How does an antibody grip a surface where charged and greasy groups lie side by side? That was the problem posed by a site on the Ig-like V-type domain of rat alpha-1B-glycoprotein, whose strands and loops mixed prolines, valines and methionines with arginines, a lysine and an aspartate.

The target sequence was: EPLPPPSAHADPVSWITPGGLPVYIMCRVAMRGVTYLLRKEGVDGTQKPDVQHKGTAGFLIYKPGNYSCSYLTHAGGKPSEPSAIVTIKMSAT

The starting antibody Fv was: VH: QVQLVQSGAEVKKPGSSVKVSCKASGGFSAYEFMHWVRQAPGQGLEYLGYITPVFGETNYNEKFKGRVTITADKSTSTAYMELSSLRSEDTAVYYCAREDGETGEPGIAYWGQGTMVTVSS VL: DVVMTQSPLSLPVTLGQPASISCRSSQSVLLIPGMTLLYWFQQRPGQSPRRLIYKVSNRASGVPDRFSGSGSGTDFTLKISRVEAEDVGVYYCMQDRHDPITFGQGTKLEIK

Predicted structure:
Amino acid sequence: EPLPPPSAHADPVSWITPGGLPVYIMCRVAMRGVTYLLRKEGVDGTQKPDVQHKGTAGFLIYKPGNYSCSYLTHAGGKPSEPSAIVTIKMSAT
Amino acid sequence: QVQLVQSGAEVKKPGSSVKVSCKASGGFSAYEFMHWVRQAPGQGLEYLGYITPVFGETNYNEKFKGRVTITADKSTSTAYMELSSLRSEDTAVYYCAREDGETGEPGIAYWGQGTMVTVSS
Amino acid sequence: DVVMTQSPLSLPVTLGQPASISCRSSQSVLLIPGMTLLYWFQQRPGQSPRRLIYKVSNRASGVPDRFSGSGSGTDFTLKISRVEAEDVGVYYCMQDRHDPITFGQGTKLEIK
Repeated sequence: EPLPPPSAHADPVSWITPGGLPVYIMCRVAMRGVTYLLRKEGVDGTQKPDVQHKGTAGFLIYKPGNYSCSYLTHAGGKPSEPSAIVTIKMSAT
Repeated sequence: QVQLVQSGAEVKKPGSSVKVSCKASGGFSAYEFMHWVRQAPGQGLEYLGYITPVFGETNYNEKFKGRVTITADKSTSTAYMELSSLRSEDTAVYYCAREDGETGEPGIAYWGQGTMVTVSS
Repeated sequence: DVVMTQSPLSLPVTLGQPASISCRSSQSVLLIPGMTLLYWFQQRPGQSPRRLIYKVSNRASGVPDRFSGSGSGTDFTLKISRVEAEDVGVYYCMQDRHDPITFGQGTKLEIK
């Protein structure tokens, strides 16, 4: 009955470097038309995707922390189980 | 290694339908996209559409104007592509192809052996 | 639909020499920086296609390192540093950024 969790990973890397390439968390389930939501541990609310194509959504990440994503289907109701935690770190210069 | 095994060659008359099967070893996951692509003799690759076997969502290339139907049976780990109102120009090898369901990497990764469908009067 | 234009369509190459195949898309196939949904497939005579390169420059498992991909924007290239007899076949680029998935026309590589 519960929706399966999406897969999640950081792209291109799991750390933010000042002046470096932007870091995204990419979330995926084999279903188009879902609403993906990203949650950071210890923060109320969710972030919406910056890009989405088919079953893949990307979230631009500005701050280090532990993140997970979930999705809502068109039918609405209860969100999916959350993804595994993706940890984003700040790179030491 | 993922294997996709397709049903055997078919000879069909114009106006009829054909249904090609594709069995995926290891079953279907919630991250699976199963694609169908065809290749007319001596020609390039032409995309037909996909299904997400666990969720049953489909997306079809509009060029086929509702003639293509893609389905999946989770209990047998088999996807199907049916093409109706066959014409001689539908003569082609039909391939199923899947994405890498283990990594979730987008894009076609593995191809079936192909099924020759010949449409002749 | 996104049009994928390959050149050349026929590529005779001397054994041991390099080969280069161009693919141009009619619009960008970028999803995010570092993720451009552009793929290369090889189809040997009588066989199914097999994936060579995913996301512009990543070699699929089991693909020899003489194959490399590059490009950005709408212009992409597959290179074979030293063509071997087993490389004979047709090469296709593909985009998966926009529905429907579209392929280039194919480039037939032959040993001359």

Residues were numbered sequentially along each chain, without an antibody scheme. The structures and binding changes were all computed, and none was confirmed by experiment. A script made each design by mutating the parent sequence, meaning the best one so far.

The first design changed heavy-chain tyrosine 50 to valine, which seemed to do nothing to predicted binding. The tyrosine, in CDR-H2, had hydrogen-bonded to target Arg32 and rested against target Lys54. Valine kept neither contact, but heavy-chain Asn59 now met that arginine, perhaps compensating. The parent sequence stayed.

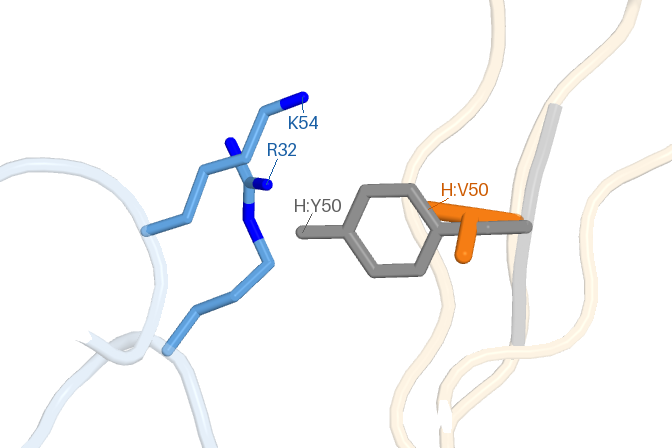
Heavy-chain tyrosine 50 to valine near target Arg32 and Lys54, with the old side chain gray, the new one orange and target residues blue. Only one of the repeated predictions is pictured each time, with dashes for its possible hydrogen bonds; the discussion ignores those that don't recur across predictions.

Next came heavy-chain glutamate 102 to tyrosine with light-chain isoleucine 32 to arginine. With these adopted, the target was expected to be held more tightly. In CDR-L1, isoleucine had laid hydrocarbon against target Asp11. Arginine formed a salt bridge there, keeping contact with target Tyr24 and Val51 while giving up Met26. The CDR-H3 tyrosine only grazed target Ser7. Charge pairing was a plausible explanation, though neither mutation was tested alone. Both were carried forward.

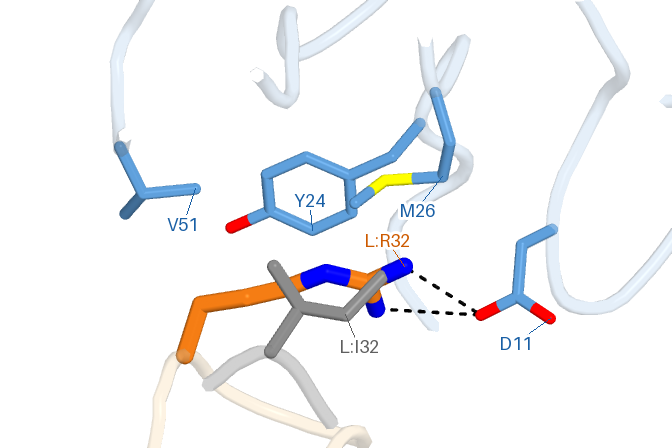
Light-chain isoleucine 32 to arginine, beside target Asp11, Tyr24, Met26 and Val51.

Heavy-chain glutamate 57 to glutamine was paired with light-chain arginine 32 to leucine. Benchmarked against the parent sequence, this design ranked about equally for predicted binding and was set aside. Leucine lost the salt bridge to target Asp11, while glutamine, in CDR-H2, added contact with target Arg32. A loss and a gain may have cancelled.

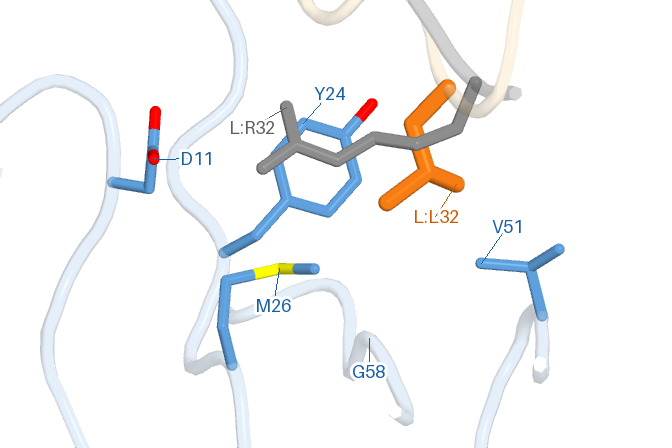
Light-chain arginine 32 to leucine, beside target Asp11, Tyr24, Met26 and Val51.

Another design combined heavy-chain tyrosine 102 to asparagine with light-chain arginine 32 to proline. Versus the parent sequence, it was predicted to be a far weaker binder. Asparagine found no steady partner, and proline merely brushed target Asp50 and Val51. Target Asp11 lost its arginine and lay near the like-charged heavy-chain Glu105. That had also happened with leucine, so proline's short, rigid ring may have added a cost.

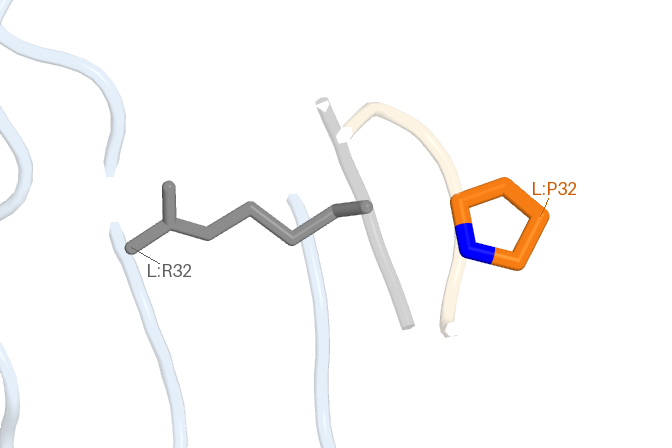
Light-chain arginine 32 to proline, with the old binder laid onto the new pose and no target residue near enough to draw.

Changing heavy-chain tyrosine 31 to phenylalanine and light-chain arginine 97 to tryptophan seemed to hurt predicted binding badly. Without its hydroxyl, the CDR-H1 ring lost a hydrogen bond to the backbone of target Pro5. Tryptophan, in CDR-L3, settled against target His53, and new hydrogen bonds reached target Arg28, so the contacts did not explain the size of the drop.

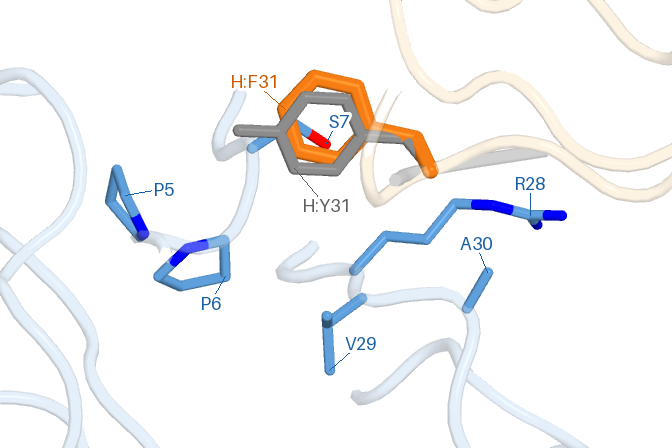
Heavy-chain tyrosine 31 to phenylalanine, near target Pro5, Pro6, Ser7 and Arg28.

Had heavy-chain phenylalanine 55 to arginine and light-chain glycine 34 to proline been adopted, the predicted hold on the target would have been far weaker. The CDR-H2 phenylalanine had covered target Pro4, Val29, Ala30 and Met31, whereas arginine reached only the methionine. A charge probably suited this nonpolar patch poorly. Light-chain position 34 made no steady contact either way, although proline could have strained its loop.

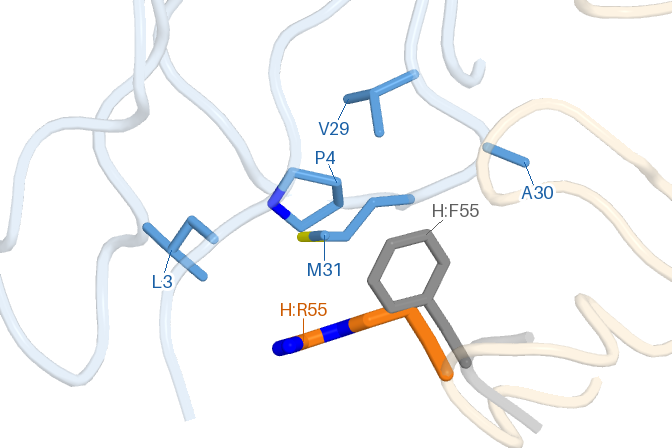
Heavy-chain phenylalanine 55 to arginine, near target Pro4, Val29, Ala30 and Met31.

Light-chain methionine 35 to tyrosine was tried alone. Set against the parent sequence, it ranked higher for computed binding. This CDR-L1 residue kept its contact with target Met26 and now reached Asp11 too, suggesting that a ring with a polar tip suited the border between a greasy and a charged residue. Light-chain Leu31 also regained target Val51, and light-chain Arg97 its backbone hydrogen bond to target His53. This became the parent sequence.

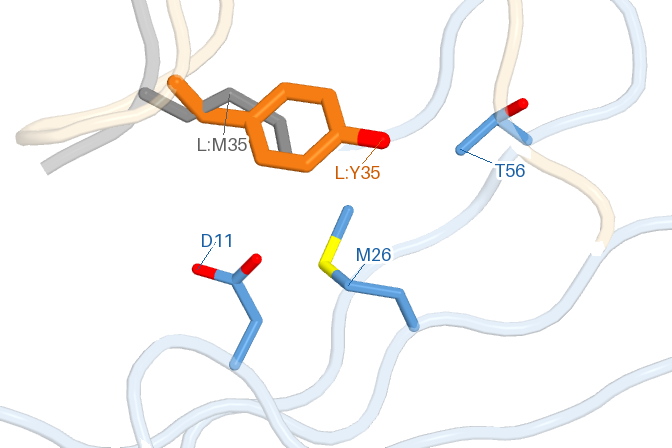
Light-chain methionine 35 to tyrosine, beside target Asp11, Met26 and Thr56.

In CDR-H1, heavy-chain tyrosine 31 to phenylalanine came with heavy-chain glutamate 32 to aspartate. Versus the parent sequence, this was modelled as about an equally good binder, and it was not kept. The hydrogen bond to target Pro5 disappeared, but the ring gained target Arg28 and Val29, and the backbone of heavy-chain Gly101 bonded to target Ser7, possibly offsetting the loss. Either acid only skimmed target Ala30.

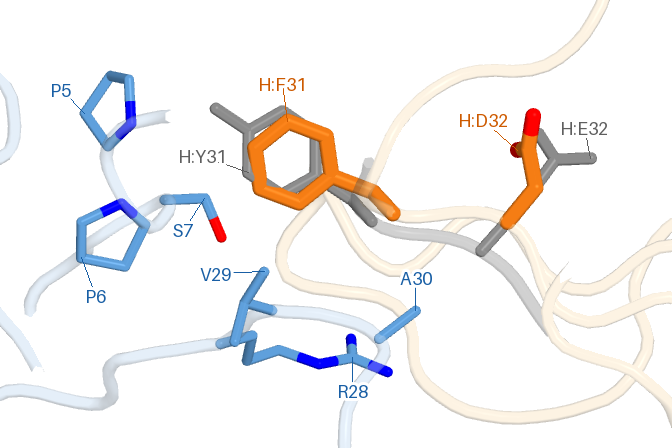
Heavy-chain tyrosine 31 to phenylalanine and glutamate 32 to aspartate, near target Pro5, Ser7, Arg28, Val29 and Ala30.

Combining heavy-chain tyrosine 31 to phenylalanine with light-chain arginine 97 to lysine appeared to hurt modelled binding. Each conservative swap gave up a hydrogen bond, to target Pro5 and His53 respectively. A new salt bridge from light-chain Asp99 to target Lys54 apparently fell short of repaying them.

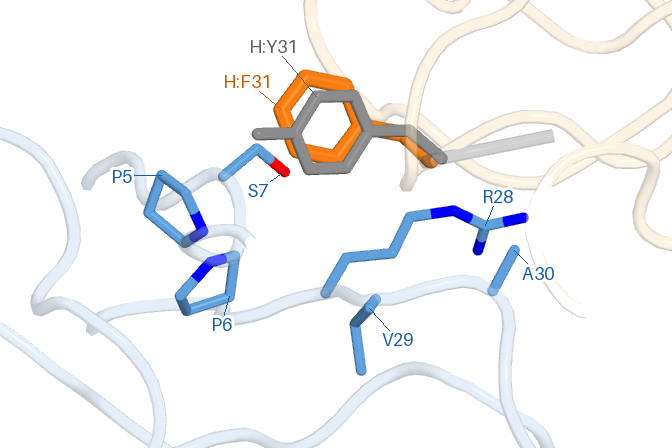
Heavy-chain tyrosine 31 to phenylalanine, with target Pro5, Pro6 and Ser7.

With heavy-chain asparagine 59 to glutamine and light-chain leucine 31 to asparagine in place, the target was expected to be held more weakly. The longer glutamine hydrogen-bonded to target Arg32, but the light-chain asparagine kept only target Val51, where leucine had also touched His53. Heavy-chain Thr52 lost its hydrogen bond to target Ala30, and light-chain Tyr35 left target Asp11. These losses may have outweighed the new bond.

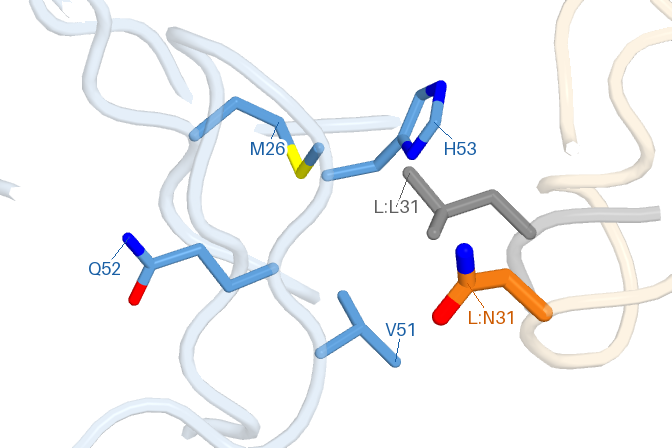
Light-chain leucine 31 to asparagine, near target Met26, Val51, Gln52 and His53.

Heavy-chain tyrosine 31 to phenylalanine then came by itself. Benchmarked against the parent sequence, it ranked lower for predicted binding. The ring still lay along target Pro6 and Ser7, and only the hydrogen bond to the target Pro5 backbone vanished. This pointed to the hydroxyl, and suggested that heavy-chain Asp32 had compensated in the earlier tie.

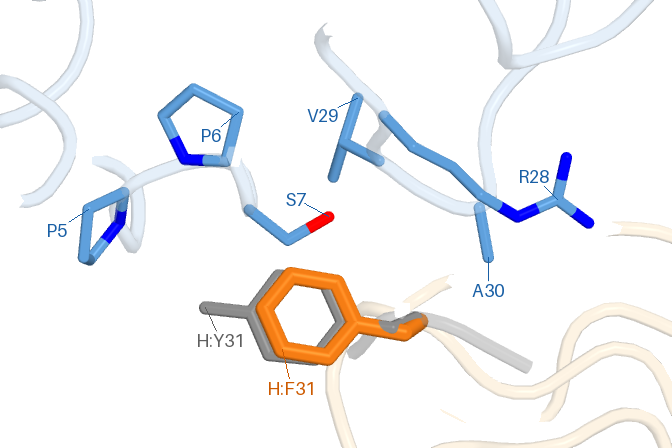
Heavy-chain tyrosine 31 to phenylalanine, alongside target Pro5, Pro6, Ser7 and Arg28.

The next design carried light-chain arginine 32 to leucine and light-chain tyrosine 35 to phenylalanine. Versus the parent sequence, it was computed to be much the weaker binder. Contacts with target Tyr24, Val51 and Met26 survived, but both positions let go of target Asp11. Stripping polar partners from a carboxylate was probably costly, though each mutation's share remained unknown.

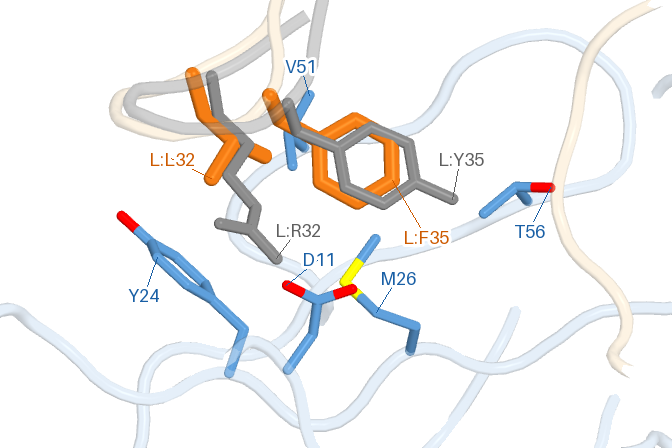
Light-chain arginine 32 to leucine and tyrosine 35 to phenylalanine, near target Asp11, Tyr24, Met26 and Val51.

Changing light-chain lysine 55 to histidine and light-chain aspartate 96 to glutamine seemed to do great harm to predicted binding. The CDR-L2 lysine had formed a salt bridge with target Asp11, and the CDR-L3 aspartate another with target Lys54. Both went, although the backbone hydrogen bond to target His53 persisted. Largely neutral side chains were presumably poor substitutes for full charges.

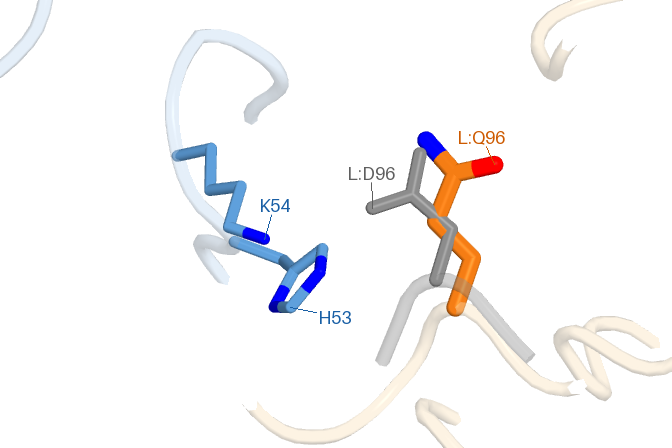
Light-chain aspartate 96 to glutamine, beside target His53 and Lys54.

Had light-chain arginine 32 to leucine and light-chain leucine 37 to proline been adopted, the modelled grip would have weakened. The new leucine lay against target Tyr24, Met26 and Val51 but could not pair with Asp11, while proline lost the contact with target His53. Either loss could have contributed.

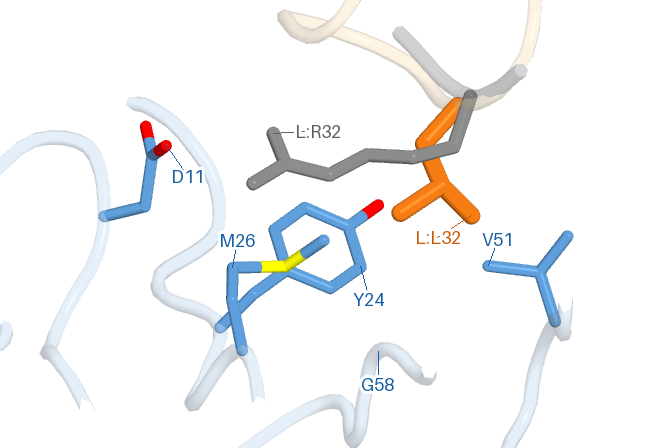
Light-chain arginine 32 to leucine, among target Asp11, Tyr24, Met26 and Val51.

Heavy-chain threonine 52 to tryptophan, compared with the parent sequence, ranked far lower for predicted binding. The small CDR-H2 threonine had nestled against target Ala30 and hydrogen-bonded to its backbone. The mutant could not be placed reliably on the target, so crowding by the large indole remained a guess.

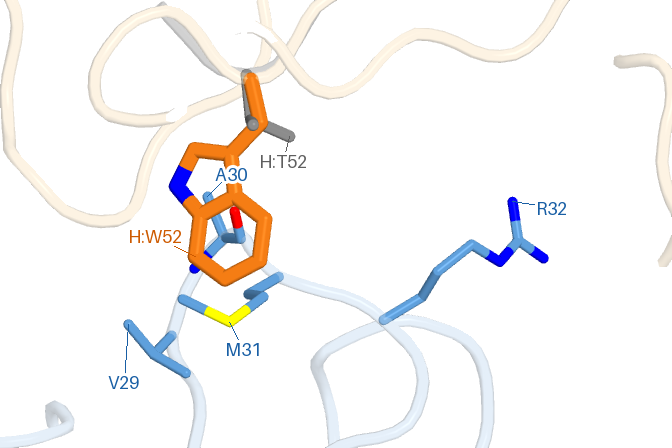
Heavy-chain threonine 52 to tryptophan, laid onto the earlier design's pose near target Val29, Ala30, Met31 and Arg32.

Heavy-chain tyrosine 31 to phenylalanine was joined by heavy-chain tyrosine 50 to phenylalanine. Versus the parent sequence, this was predicted to be the weaker binder. The rings stayed on the target but lost their hydrogen bonds to its Pro5 and Arg32. The first mutation had fared similarly alone, so there was no clear added cost at position 50, consistent with the tolerated valine.

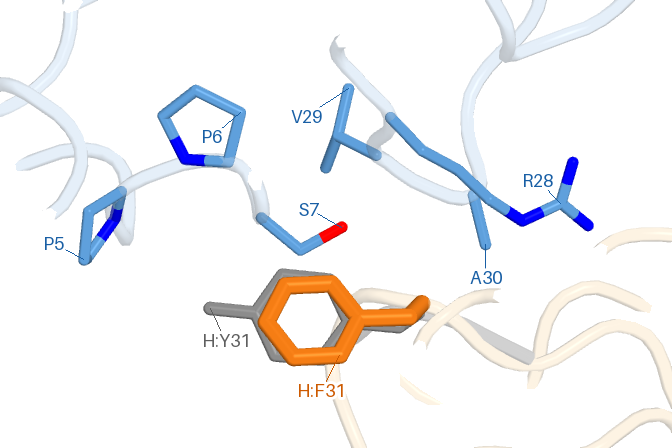
Heavy-chain tyrosine 31 to phenylalanine, next to target Pro5, Pro6 and Ser7.

Changing heavy-chain threonine 52 to arginine and heavy-chain glycine 104 to tyrosine appeared to damage computed binding severely. Threonine had hydrogen-bonded to target Ala30, and the CDR-H3 glycine's backbone to target Arg28. No trustworthy arrangement of the complex emerged, leaving the new contacts unknown. Added bulk at either position might have been responsible.

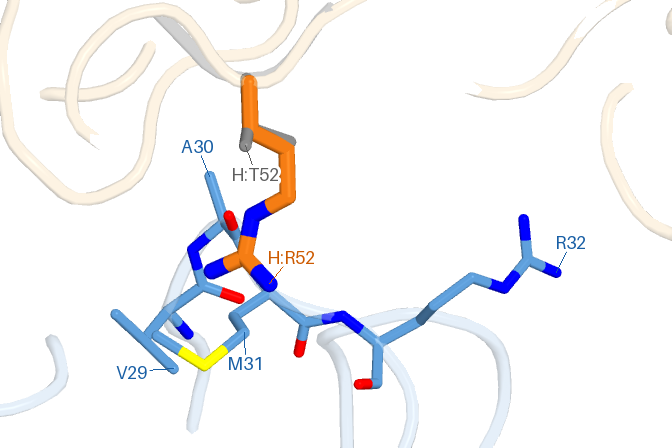
Heavy-chain threonine 52 to arginine, laid onto the earlier design's pose near target Val29, Ala30, Met31 and Arg32.

With heavy-chain glutamate 32 to aspartate and heavy-chain glutamate 57 to glutamine in place, the target was expected to be held more tightly. Glutamine kept the contact with target Met31 and the hydrogen bond to the backbone of target Arg32, and now also leaned against that arginine. Aspartate still only grazed target Ala30. The backbones of heavy-chain Thr58 and Gly101 gained hydrogen bonds to target Arg32 and Ser7, respectively. In exchange, heavy-chain Phe33 left target Arg28, heavy-chain Thr52 lost its hydrogen bond, and light-chain Asp99 lost its salt bridge to target Arg32. The loops may have settled into a better fit, but neither mutation could be credited alone. Both were kept.

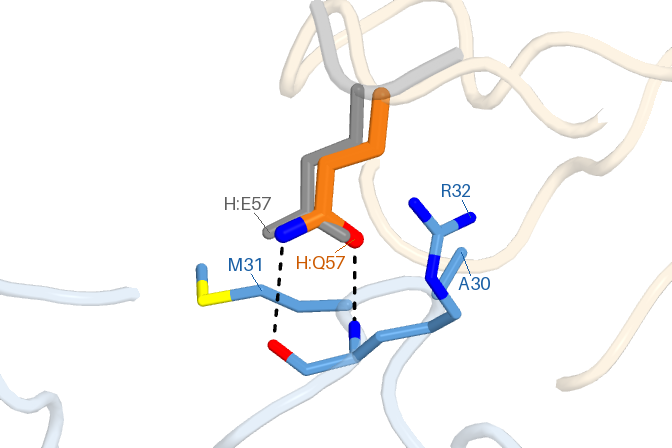
Heavy-chain glutamate 57 to glutamine, beside target Ala30, Met31 and Arg32.

That design was the best overall, with predicted binding far better than at the start. It had acquired heavy-chain Asp32, Gln57 and Tyr102, and light-chain Arg32 and Tyr35.

Its sequence was: VH: QVQLVQSGAEVKKPGSSVKVSCKASGGFSAYDFMHWVRQAPGQGLEYLGYITPVFGQTNYNEKFKGRVTITADKSTSTAYMELSSLRSEDTAVYYCAREDGYTGEPGIAYWGQGTMVTVSS VL: DVVMTQSPLSLPVTLGQPASISCRSSQSVLLRPGYTLLYWFQQRPGQSPRRLIYKVSNRASGVPDRFSGSGSGTDFTLKISRVEAEDVGVYYCMQDRHDPITFGQGTKLEIK

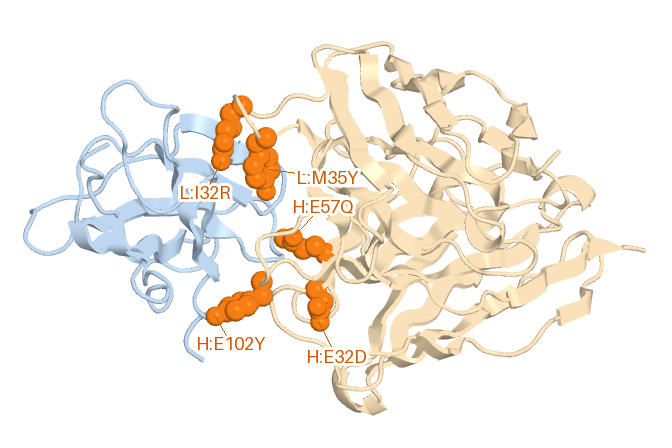
The whole final complex, with the target pale blue, the binder pale orange and side chains that differ from the start as orange spheres.

So what did this target want? On the light chain, the predictions favored complementary charges: Arg32 and Lys55 facing target Asp11, and Asp96 facing target Lys54. Alongside them, they favored light-chain Tyr35 over target Met26, and retained light-chain Leu31 and Leu37 by target His53.

On the heavy chain, they favored nonpolar Phe55 on the patch around target Val29, small Thr52 against target Ala30, and Tyr31 offering its hydroxyl to the target backbone. Heavy-chain Asp32 and Gln57 were favored as a pair, and heavy-chain Tyr102 ended up against target Ser7. Heavy-chain Glu99 paired with target Arg28 but was never varied, while heavy-chain position 50 appeared tolerant.

The predictions argued against bulk at heavy-chain position 52 and against removing the hydroxyl of heavy-chain Tyr31. On the less certain evidence of paired mutations, they also disfavored a charge on the nonpolar patch, new prolines in CDR-L1, and neutralizing the partners of target Asp11 and Lys54.